# Mutating a nanobody against Elongin-B

The target is Elongin-B: MDVFLMIRRHKTTIFTDAKESSTVFELKRIVEGILKRPPDEQRLYKDDQLLDDGKTLGECGFTSQTARPQAPATVGLAFRAEDTFEALCIEPFSSPPELPDVMKPQDSGSSANEQAVQ

The starting binder is a nanobody (VHH): QVQLQESGGGLVQAGGSLRLSCAASGSGFSIPIMGWYRQAPGKEREFVATINDGGRTNYADSVKGRFTISRDNAKNTVYLQMNSLKPEDTAVYYCAVALRYLPHRSIYVSYWGQGTQVTVSS

In silico complex, binder last:
């Protein structure tokens, strides 16, 4: 089952899908590929709860019913600065309704019909 | 890293017009979606308009018919033409972009600008 996520830190948001069975650590690997910080320099959060690397996204409460393409769930992200982690800080957007359209087609048929991407 | 430079904000009388610009640098060739958001004092940040790389637009109901979003793909620049301005349009206007990071996977990254103040006096 797929979950749709916004991984957010400061003014940056990563929109991605993942499997409910994927681990928090695997999500940190996606962040590493994009933001170039290794998993041991990352903390991921659901709300204000720190997530354990070995737990699945489903075990953390991300489900296909609550983490949907039109309403993705938020994962908080903090980085380690030298020997301490920064405080979690996400710019306070309550839910910008139109920017995440890059995760879904305007007419759902175009994206659904073109799933074989390179 | 993408850098966003907003410009065009200022003080204007009600009924007036302003044109906001936001240049995105450091992104390479294609930015799939660009947009504008605004935040008035004491309110949550709200959607204003978006435009994709094919020119499809979306607008908030409160600005339809008064605001026009456009983009110059060669300059990676998005514009917001704001006409018939009302005092209710007073806000900090934020540019935002979304980039496709891994084209073979549906992964996008968004960035937000610092904002530009628009003040509409009566």
């Amino acid at each position: 089952m797929d979950v749709f996520l916004m991984i957010r830190r400061h003014k940056t948001t990563i929109f991605t899908d993942a499997k409910e069975s994927s681990t928090v650590f695997e999500l940190k690997r996606i962040v590493e590929g994009i933001l170039k910080r290794p998993p041991d320099e990352q903390r991921l959060y659901k709300d204000d709860q720190l997530l354990d690397d070995g737990k699945t996204l489903g075990e953390c409460g991300f489900t296909s019913q609550t983490a949907r393409p039109q309403a993705p769930a938020t994962v908080g992200l903090a980085f380690r600065a030298e020997d301490t982690f920064e405080a979690l800080c996400i710019e306070p957007f309550s839910s910008p309704p139109e920017l995440p359209d890059v995760m879904k087609p305007q007419d759902s048929g175009s994206s659904a019909n073109e799933q074989a991407v390179q | 890293q993408v850098q966003l430079q907003e410009s065009g904000g200022g003080l204007v009388q009600a009924g007036g017009s302003l044109r906001l610009s936001c240049a995105a640098s450091g992104s390479g060739f294609s930015i799939p979606i660009m947009g504008w958001y605004r935040q008035a004092p004491g309110k949550e940040r709200e959607f204003v308009a978006t435009i994709n790389d094919g020119g499809r637009t979306n607008y908030a109901d409160s600005v339809k018919g008064r605001f026009t979003i456009s983009r110059d793909n060669a300059k990676n620049t998005v514009y917001l033409q704001m006409n018939s301005l009302k005092p209710e349009d007073t806000a900090v206007y934020y540019c935002a972009v979304a980039l496709r990071y891994l084209p073979h996977r549906s992964i996008y990254v968004s960035y937000w600008g610092q904002g530009t103040q628009v003040t509409v006096s009566s």

The site on the target includes a strand from Thr12 to Asp17, with Lys11 just before it, and a helical patch of Ile30, Gly33, Ile34 and Leu35, followed by Lys36. It also takes in much of a proline-rich loop from Pro92 to Pro100, and the helical Val102.

All structures and binding effects described here come from a structure prediction model, and none has been measured in the laboratory. Residues are numbered sequentially along each chain, not by an antibody scheme. Each variant is made from, and compared with, the incumbent, meaning the best design so far.

Variant 1. V109E, in CDR3, ranks lower than the starting design. Neither has a reliable placement on the target, so no contacts can explain the cost of exchanging a small hydrophobic side chain for an acid.

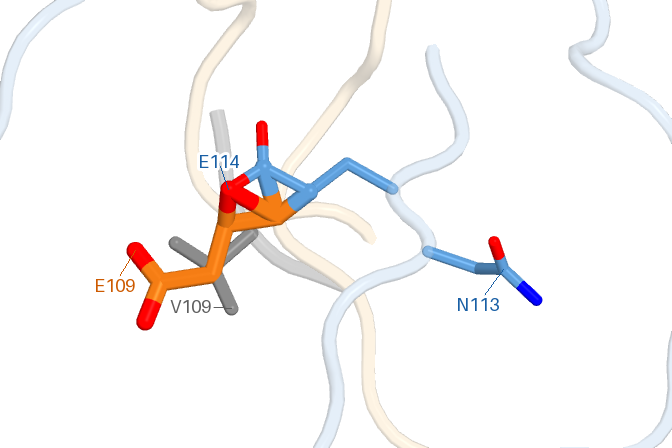
V109E near target Asn113 and Glu114, with the old binder laid onto the new pose; the old side chain is gray, the new one orange and target residues blue. The close-ups each come from a single predicted structure, whose polar contacts are dashed; the text goes by what most predictions agree on, which may be fewer bonds.

Variant 2. A98L, also in CDR3, makes predicted binding much stronger and becomes the incumbent. The binder now has a credible pose, with its Leu98 resting against target Pro100. The longer nonpolar side chain plausibly reaches a proline ring that alanine cannot.

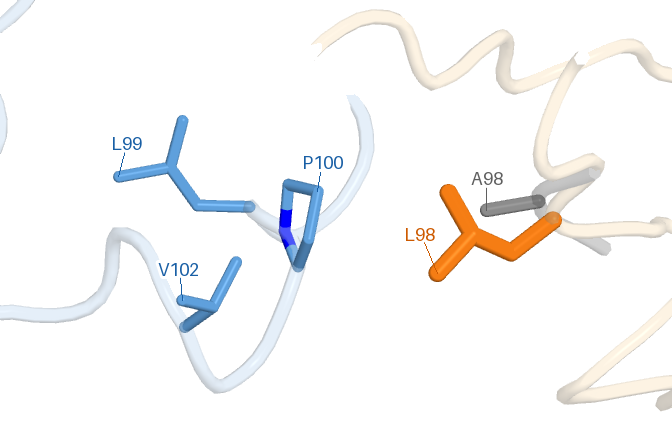
A98L with target Leu99, Pro100 and Val102.

Variant 3. Y108W + V109P + S110K is far inferior by the score. In the incumbent, binder Tyr108 and Ser110 form backbone hydrogen bonds with target Phe15 and Thr13, as neighboring strands do, while binder Val109 lies against target Ile14. The variant has no dependable pose. Proline suits strands poorly and may disrupt this pairing, although its effect cannot be separated from the other two.

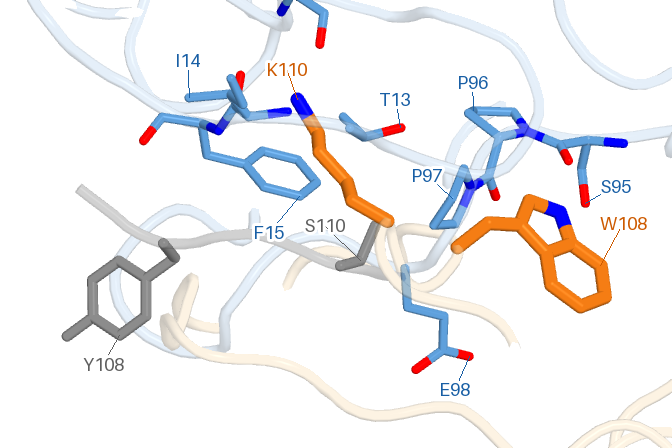
Y108W and S110K laid onto the earlier pose, near target Thr13, Phe15 and Pro97.

Variant 4. With Y101W + I107F + Y108T, all in CDR3, computed binding goes down sharply. Beforehand, binder Tyr101 touches target Ile34, binder Ile107 grazes the strand and helix, and binder Tyr108 meets target Phe15, Pro100 and Val102. Afterward, the placement is uncertain. Enlarging two side chains while shrinking another may spoil the fit, and the mutations are dropped.

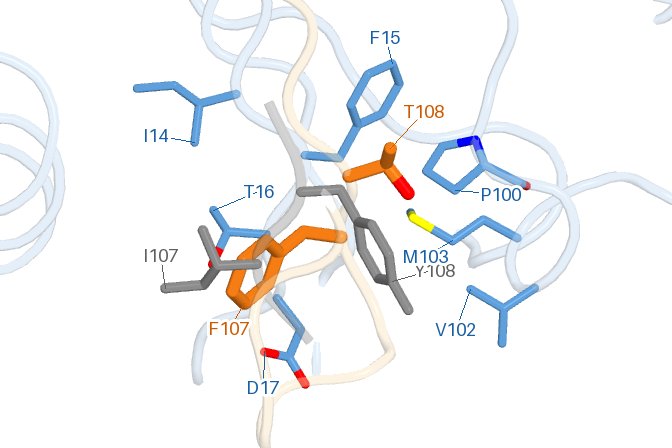
Y108T and I107F laid onto the earlier pose, near target Phe15, Thr16 and Val102.

Variant 5. L98F + S110G + Y111L is predicted to impair binding. In an altered pose, binder Phe98 reaches target Pro97 and Glu98 as well as Pro100. Binder Gly110 keeps the backbone bond to target Thr13 but loses Pro97, and binder Leu111 only brushes target Thr12, where tyrosine sat closely. These losses may outweigh the broader contact with the loop.

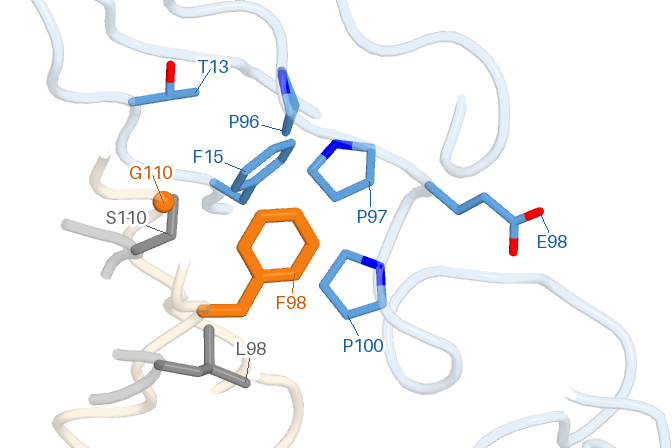
L98F and S110G with target Thr13, Pro97, Glu98 and Pro100.

Variant 6. Y108R ranks higher and joins A98L in the incumbent. Binder Arg108 keeps the backbone bond and packing with target Phe15, but gives up target Pro100 and Val102, and binder Leu98 also leaves that proline. As the nanobody repositions, its Phe29 meets target Ile34 and its Tyr101 hydrogen-bonds to the backbone of target Gly33. The gain may come from this closer hold on the helix, since the arginine shows no salt bridge.

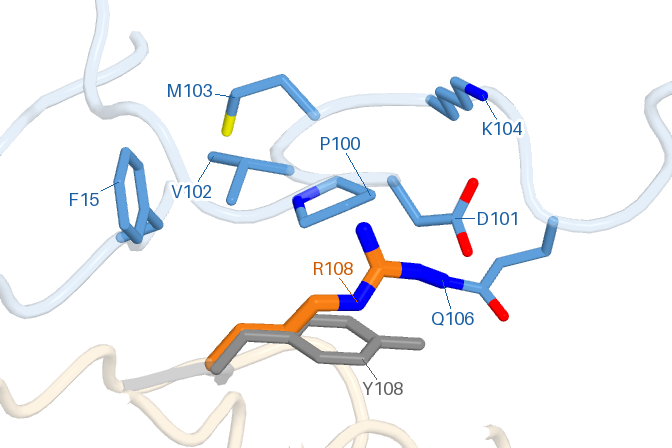
Y108R with target Phe15, Pro100, Asp101 and Val102.

Variant 7. S110A leaves predicted binding much weaker. Binder Ser110 pairs with target Thr13 through its backbone, which alanine could also do, yet the variant cannot be placed reliably. The contacts do not explain why removing the hydroxyl costs so much.

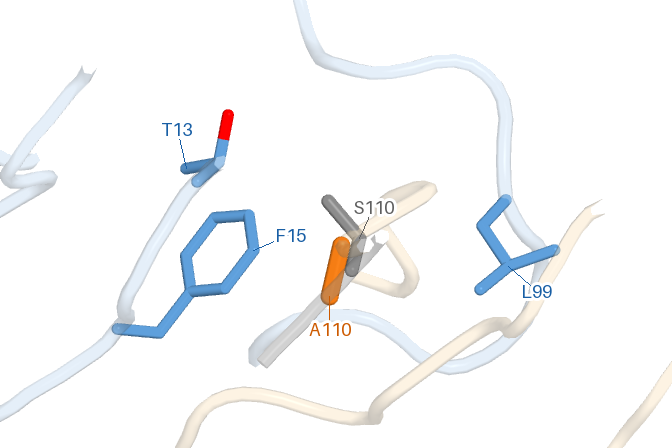
S110A laid onto the earlier pose, near target Thr13, Phe15 and Leu99.

Variant 8. I33P + T50N + I107L, one mutation in each CDR, ranks far lower. In the incumbent, binder Ile33 has no consistent contact, binder Thr50 skims target Pro100, and binder Ile107 sits against target Thr16 and Ile34. No trustworthy pose survives. Proline might distort CDR1, or leucine might fit poorly between strand and helix, but neither is tested alone.

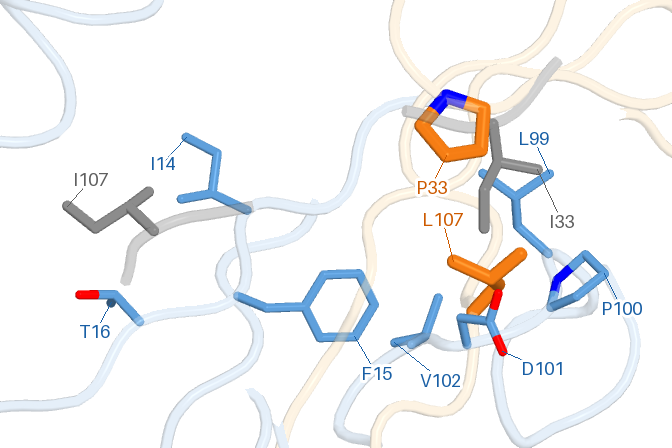
I107L and I33P laid onto the earlier pose, near target Thr16, Leu99 and Pro100.

Variant 9. S30I, in CDR1, is predicted to impair binding severely. Binder Ser30 has no regular partner on the target, but with isoleucine the pose becomes uncertain. No direct contact accounts for this; a change in the shape of CDR1 is one possibility.

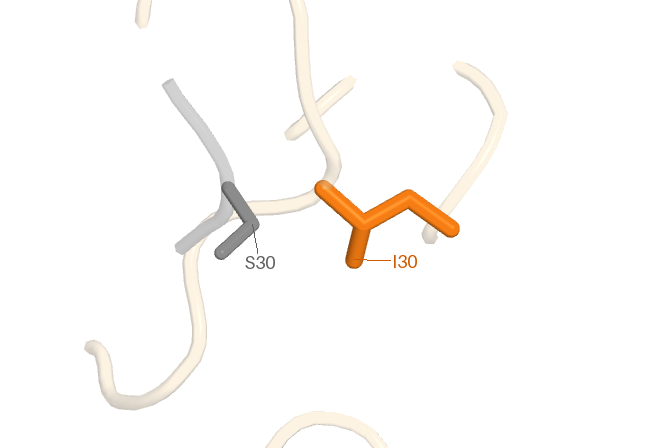
S30I laid onto the earlier pose, with no target residue close enough to draw.

Variant 10. G28E, also in CDR1, leaves computed binding about the same. Binder Gly28 has no lasting contact, whereas Glu28 forms a salt bridge with target Lys36. Surface charge pairs often gain little over their interactions with water, which may be the case here. The incumbent stays.

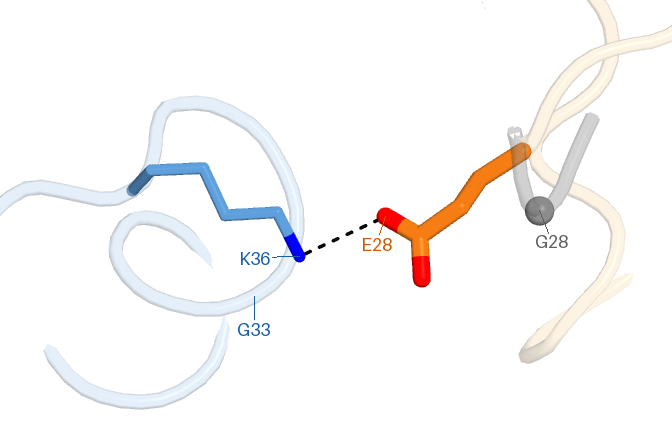
G28E with target Gly33 and Lys36.

Variant 11. I107F, now on its own, is far inferior by the score. Binder Ile107 spans target Thr16 on the strand and Ile34 on the helix, and phenylalanine leaves no convincing pose. A rigid aromatic ring probably fits this space badly, which could also have contributed to variant 4.

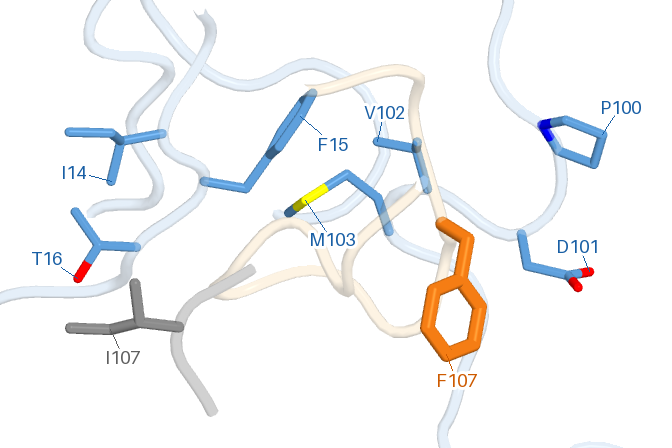
I107F laid onto the earlier pose, near target Ile14, Phe15 and Thr16.

Variant 12. F29Y sends computed binding steeply down. Binder Phe29, in CDR1, leans on target Ile34, but tyrosine holds no stable contact. The nanobody moves, separating its Tyr101 from target Gly33 and its Ile107 from target Thr16. The added hydroxyl may be poorly tolerated beside this hydrophobic patch.

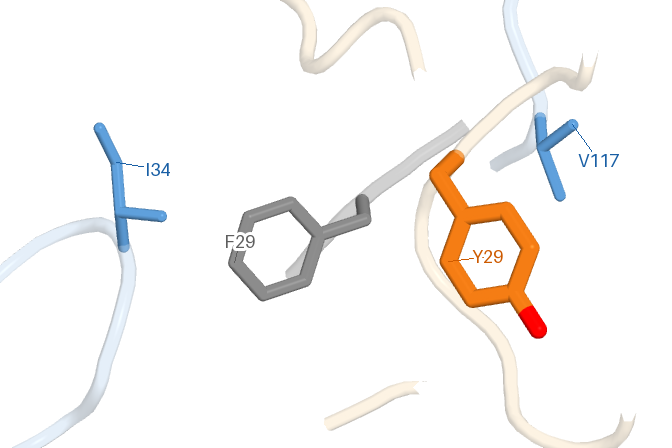
F29Y with target Ile34 and Val117.

Variant 13. Y111K, at the end of CDR3, ranks much lower. Binder Tyr111 covers target Thr12, and with lysine the nanobody has no clear placement. A flexible, charged chain seems a poor substitute for a broad ring next to the paired strands.

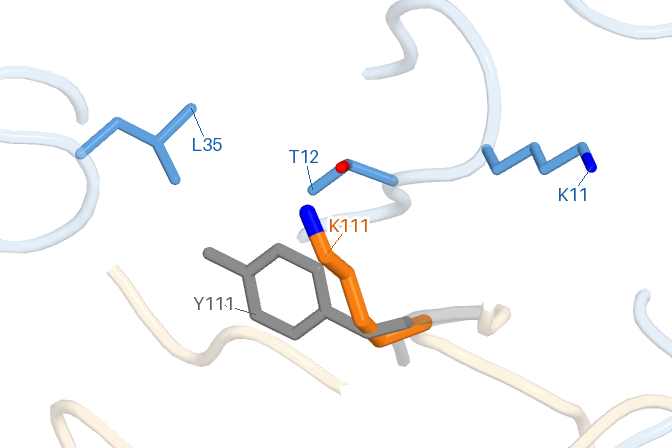
Y111K laid onto the earlier pose, near target Lys11, Thr12 and Leu35.

Variant 14. With Y101I, predicted binding is weaker. Binder Tyr101 lies over target Gly33 and Ile34 and hydrogen-bonds to the Gly33 backbone; isoleucine keeps none of this. In the adjusted pose, binder Phe29 also leaves target Ile34, and binder Ile107 leaves target Thr16. Isoleucine may lack both the reach and the polar tip for this end of the helix.

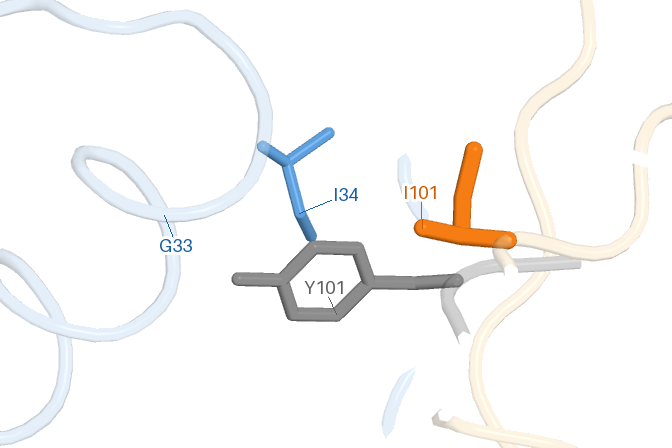
Y101I with target Gly33 and Ile34.

Variant 15. Y101F is inferior by the score. The ring still touches target Ile34, but the hydrogen bond and packing with target Gly33 disappear, and binder Ile107 slips off target Thr16. Because only a hydroxyl is removed, this suggests that its hydrogen bond helps to position the binder.

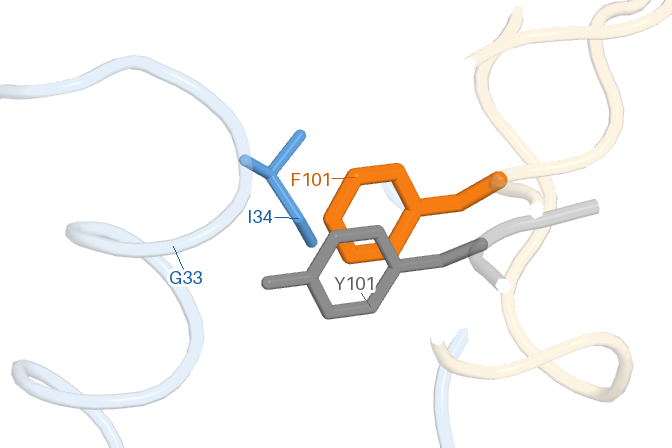
Y101F with target Gly33 and Ile34.

Variant 16. T50V + S106V + S110W is predicted to impair binding greatly. Binder Trp110 keeps the backbone bond to target Thr13 and adds target Pro96, Pro97 and Leu99. Binder Val50 meets target Met103, while binder position 106 stays peripheral. Other contacts appear as the nanobody moves, but its Phe29 and Tyr101 lose target Ile34 and Gly33, respectively. Extra loop packing apparently fails to compensate, though no single mutation can be blamed.

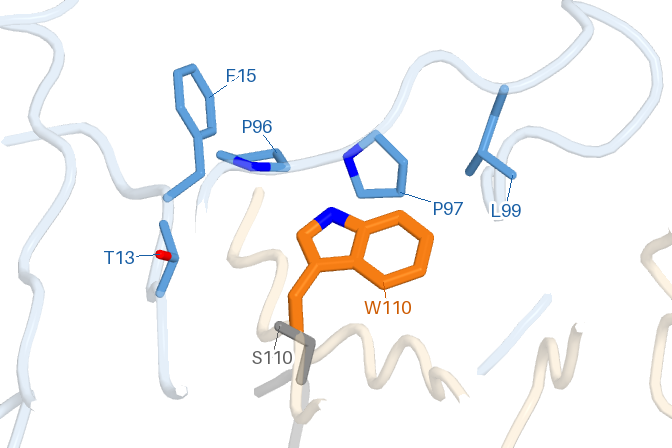
S110W with target Thr13, Pro96, Pro97 and Leu99.

Variant 17. R108G ranks far below the incumbent. Glycine retains the backbone bond with target Phe15 but has no side chain to lay against the ring. The binder resettles and gains contacts elsewhere, while its Ile107 loses target Thr16. A substantial side chain here probably both covers the ring and limits the flexibility of CDR3.

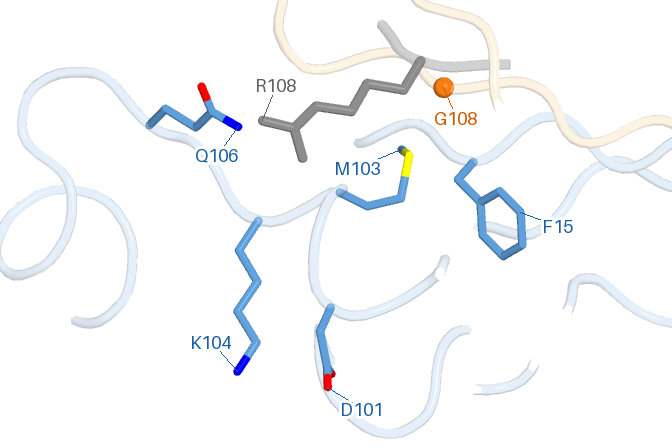
R108G with target Phe15, Asp101 and Met103.

Variant 18. With S110E, computed binding goes down. Binder Glu110 preserves the backbone bond to target Thr13 and also touches target Phe15. The changed pose adds hydrogen bonds from binder Arg45 and Ser106 to target Pro92 and Asp17, but parts binder Phe29 from target Ile34. That hydrophobic contact may be worth more than the additions.

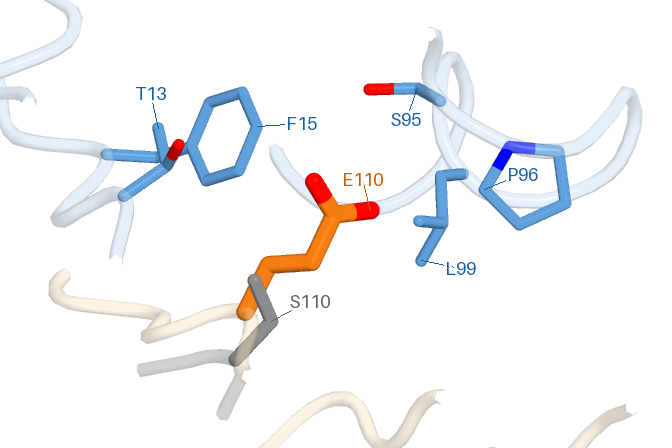
S110E with target Thr13, Phe15 and Leu99.

Variant 19. G28E + R105P + R108Y is predicted to improve binding and becomes the incumbent. Binder Glu28 again forms its salt bridge with target Lys36, the restored binder Tyr108 keeps both the bond and the packing with target Phe15, and binder Trp112 gains target Pro97. Binder position 105 has no persistent contact before or after, though proline could stiffen CDR3. G28E alone made no clear difference, and tyrosine earlier ranked below arginine, so the credit belongs to the combination.

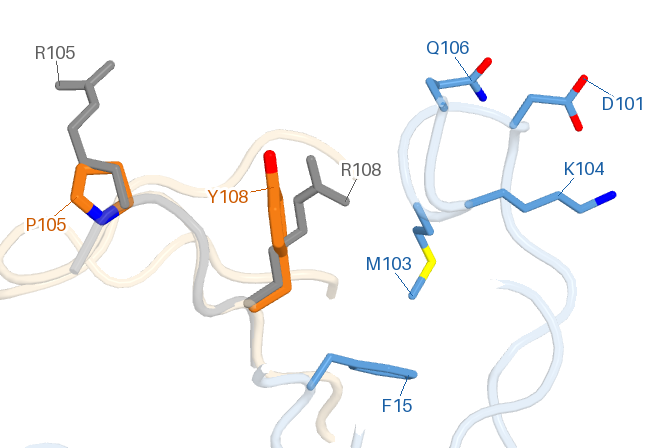
R108Y and R105P with target Phe15, Asp101 and Met103.

Variant 19 is the best design overall and ranks far higher than the start, with a confidently predicted interface. Its net mutations are G28E + A98L + R105P.

Its sequence is: QVQLQESGGGLVQAGGSLRLSCAASGSEFSIPIMGWYRQAPGKEREFVATINDGGRTNYADSVKGRFTISRDNAKNTVYLQMNSLKPEDTAVYYCAVLLRYLPHPSIYVSYWGQGTQVTVSS

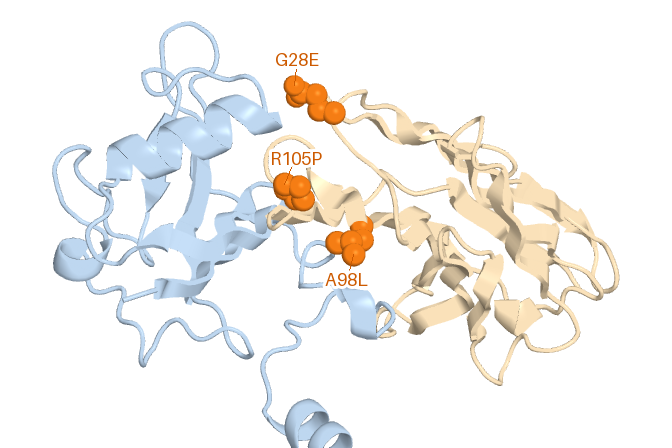
The whole final complex, with the target pale blue, the binder pale orange and side chains that differ from the start as orange spheres.

On this target, the predictions favor a CDR3 that pairs with the strand. Binder Tyr108, Ser110 and the adjoining framework Trp112 make backbone bonds with target Phe15, Thr13 and Lys11. Side chains matter along this stretch too. The binder does best with tyrosine or arginine at 108 to cover target Phe15, serine at 110, and tyrosine at 111 over target Thr12. Its Val109 supplies a nonpolar partner for target Ile14.

At the helix, the predictions favor surrounding target Ile34 with binder Phe29, Tyr101 and Ile107. The two rings have different preferences: a hydroxyl is favored at 101, where it bonds to target Gly33, and disfavored at 29. Binder Glu28 complements target Lys36 but brings no clear computed gain alone.

The target's proline-rich loop is held largely by the framework. Binder Gln39, Arg45, Tyr94 and Trp112 gather around target Phe93, and binder Tyr37 bonds to the backbone of target Glu98, although none of these was mutated. Binder Ile33 adds contact with target Leu99, Pro100 and Val102. Leucine at binder position 98 is worth keeping for its large predicted gain, even though it is not among the final contacts.

The predictions disfavor phenylalanine at binder position 107, glycine at 108, glutamate at 109 or 110, lysine at 111, and even the mild-looking S110A and S30I. They also disfavor designs that gain contacts elsewhere while loosening their hold on target Gly33 and Ile34.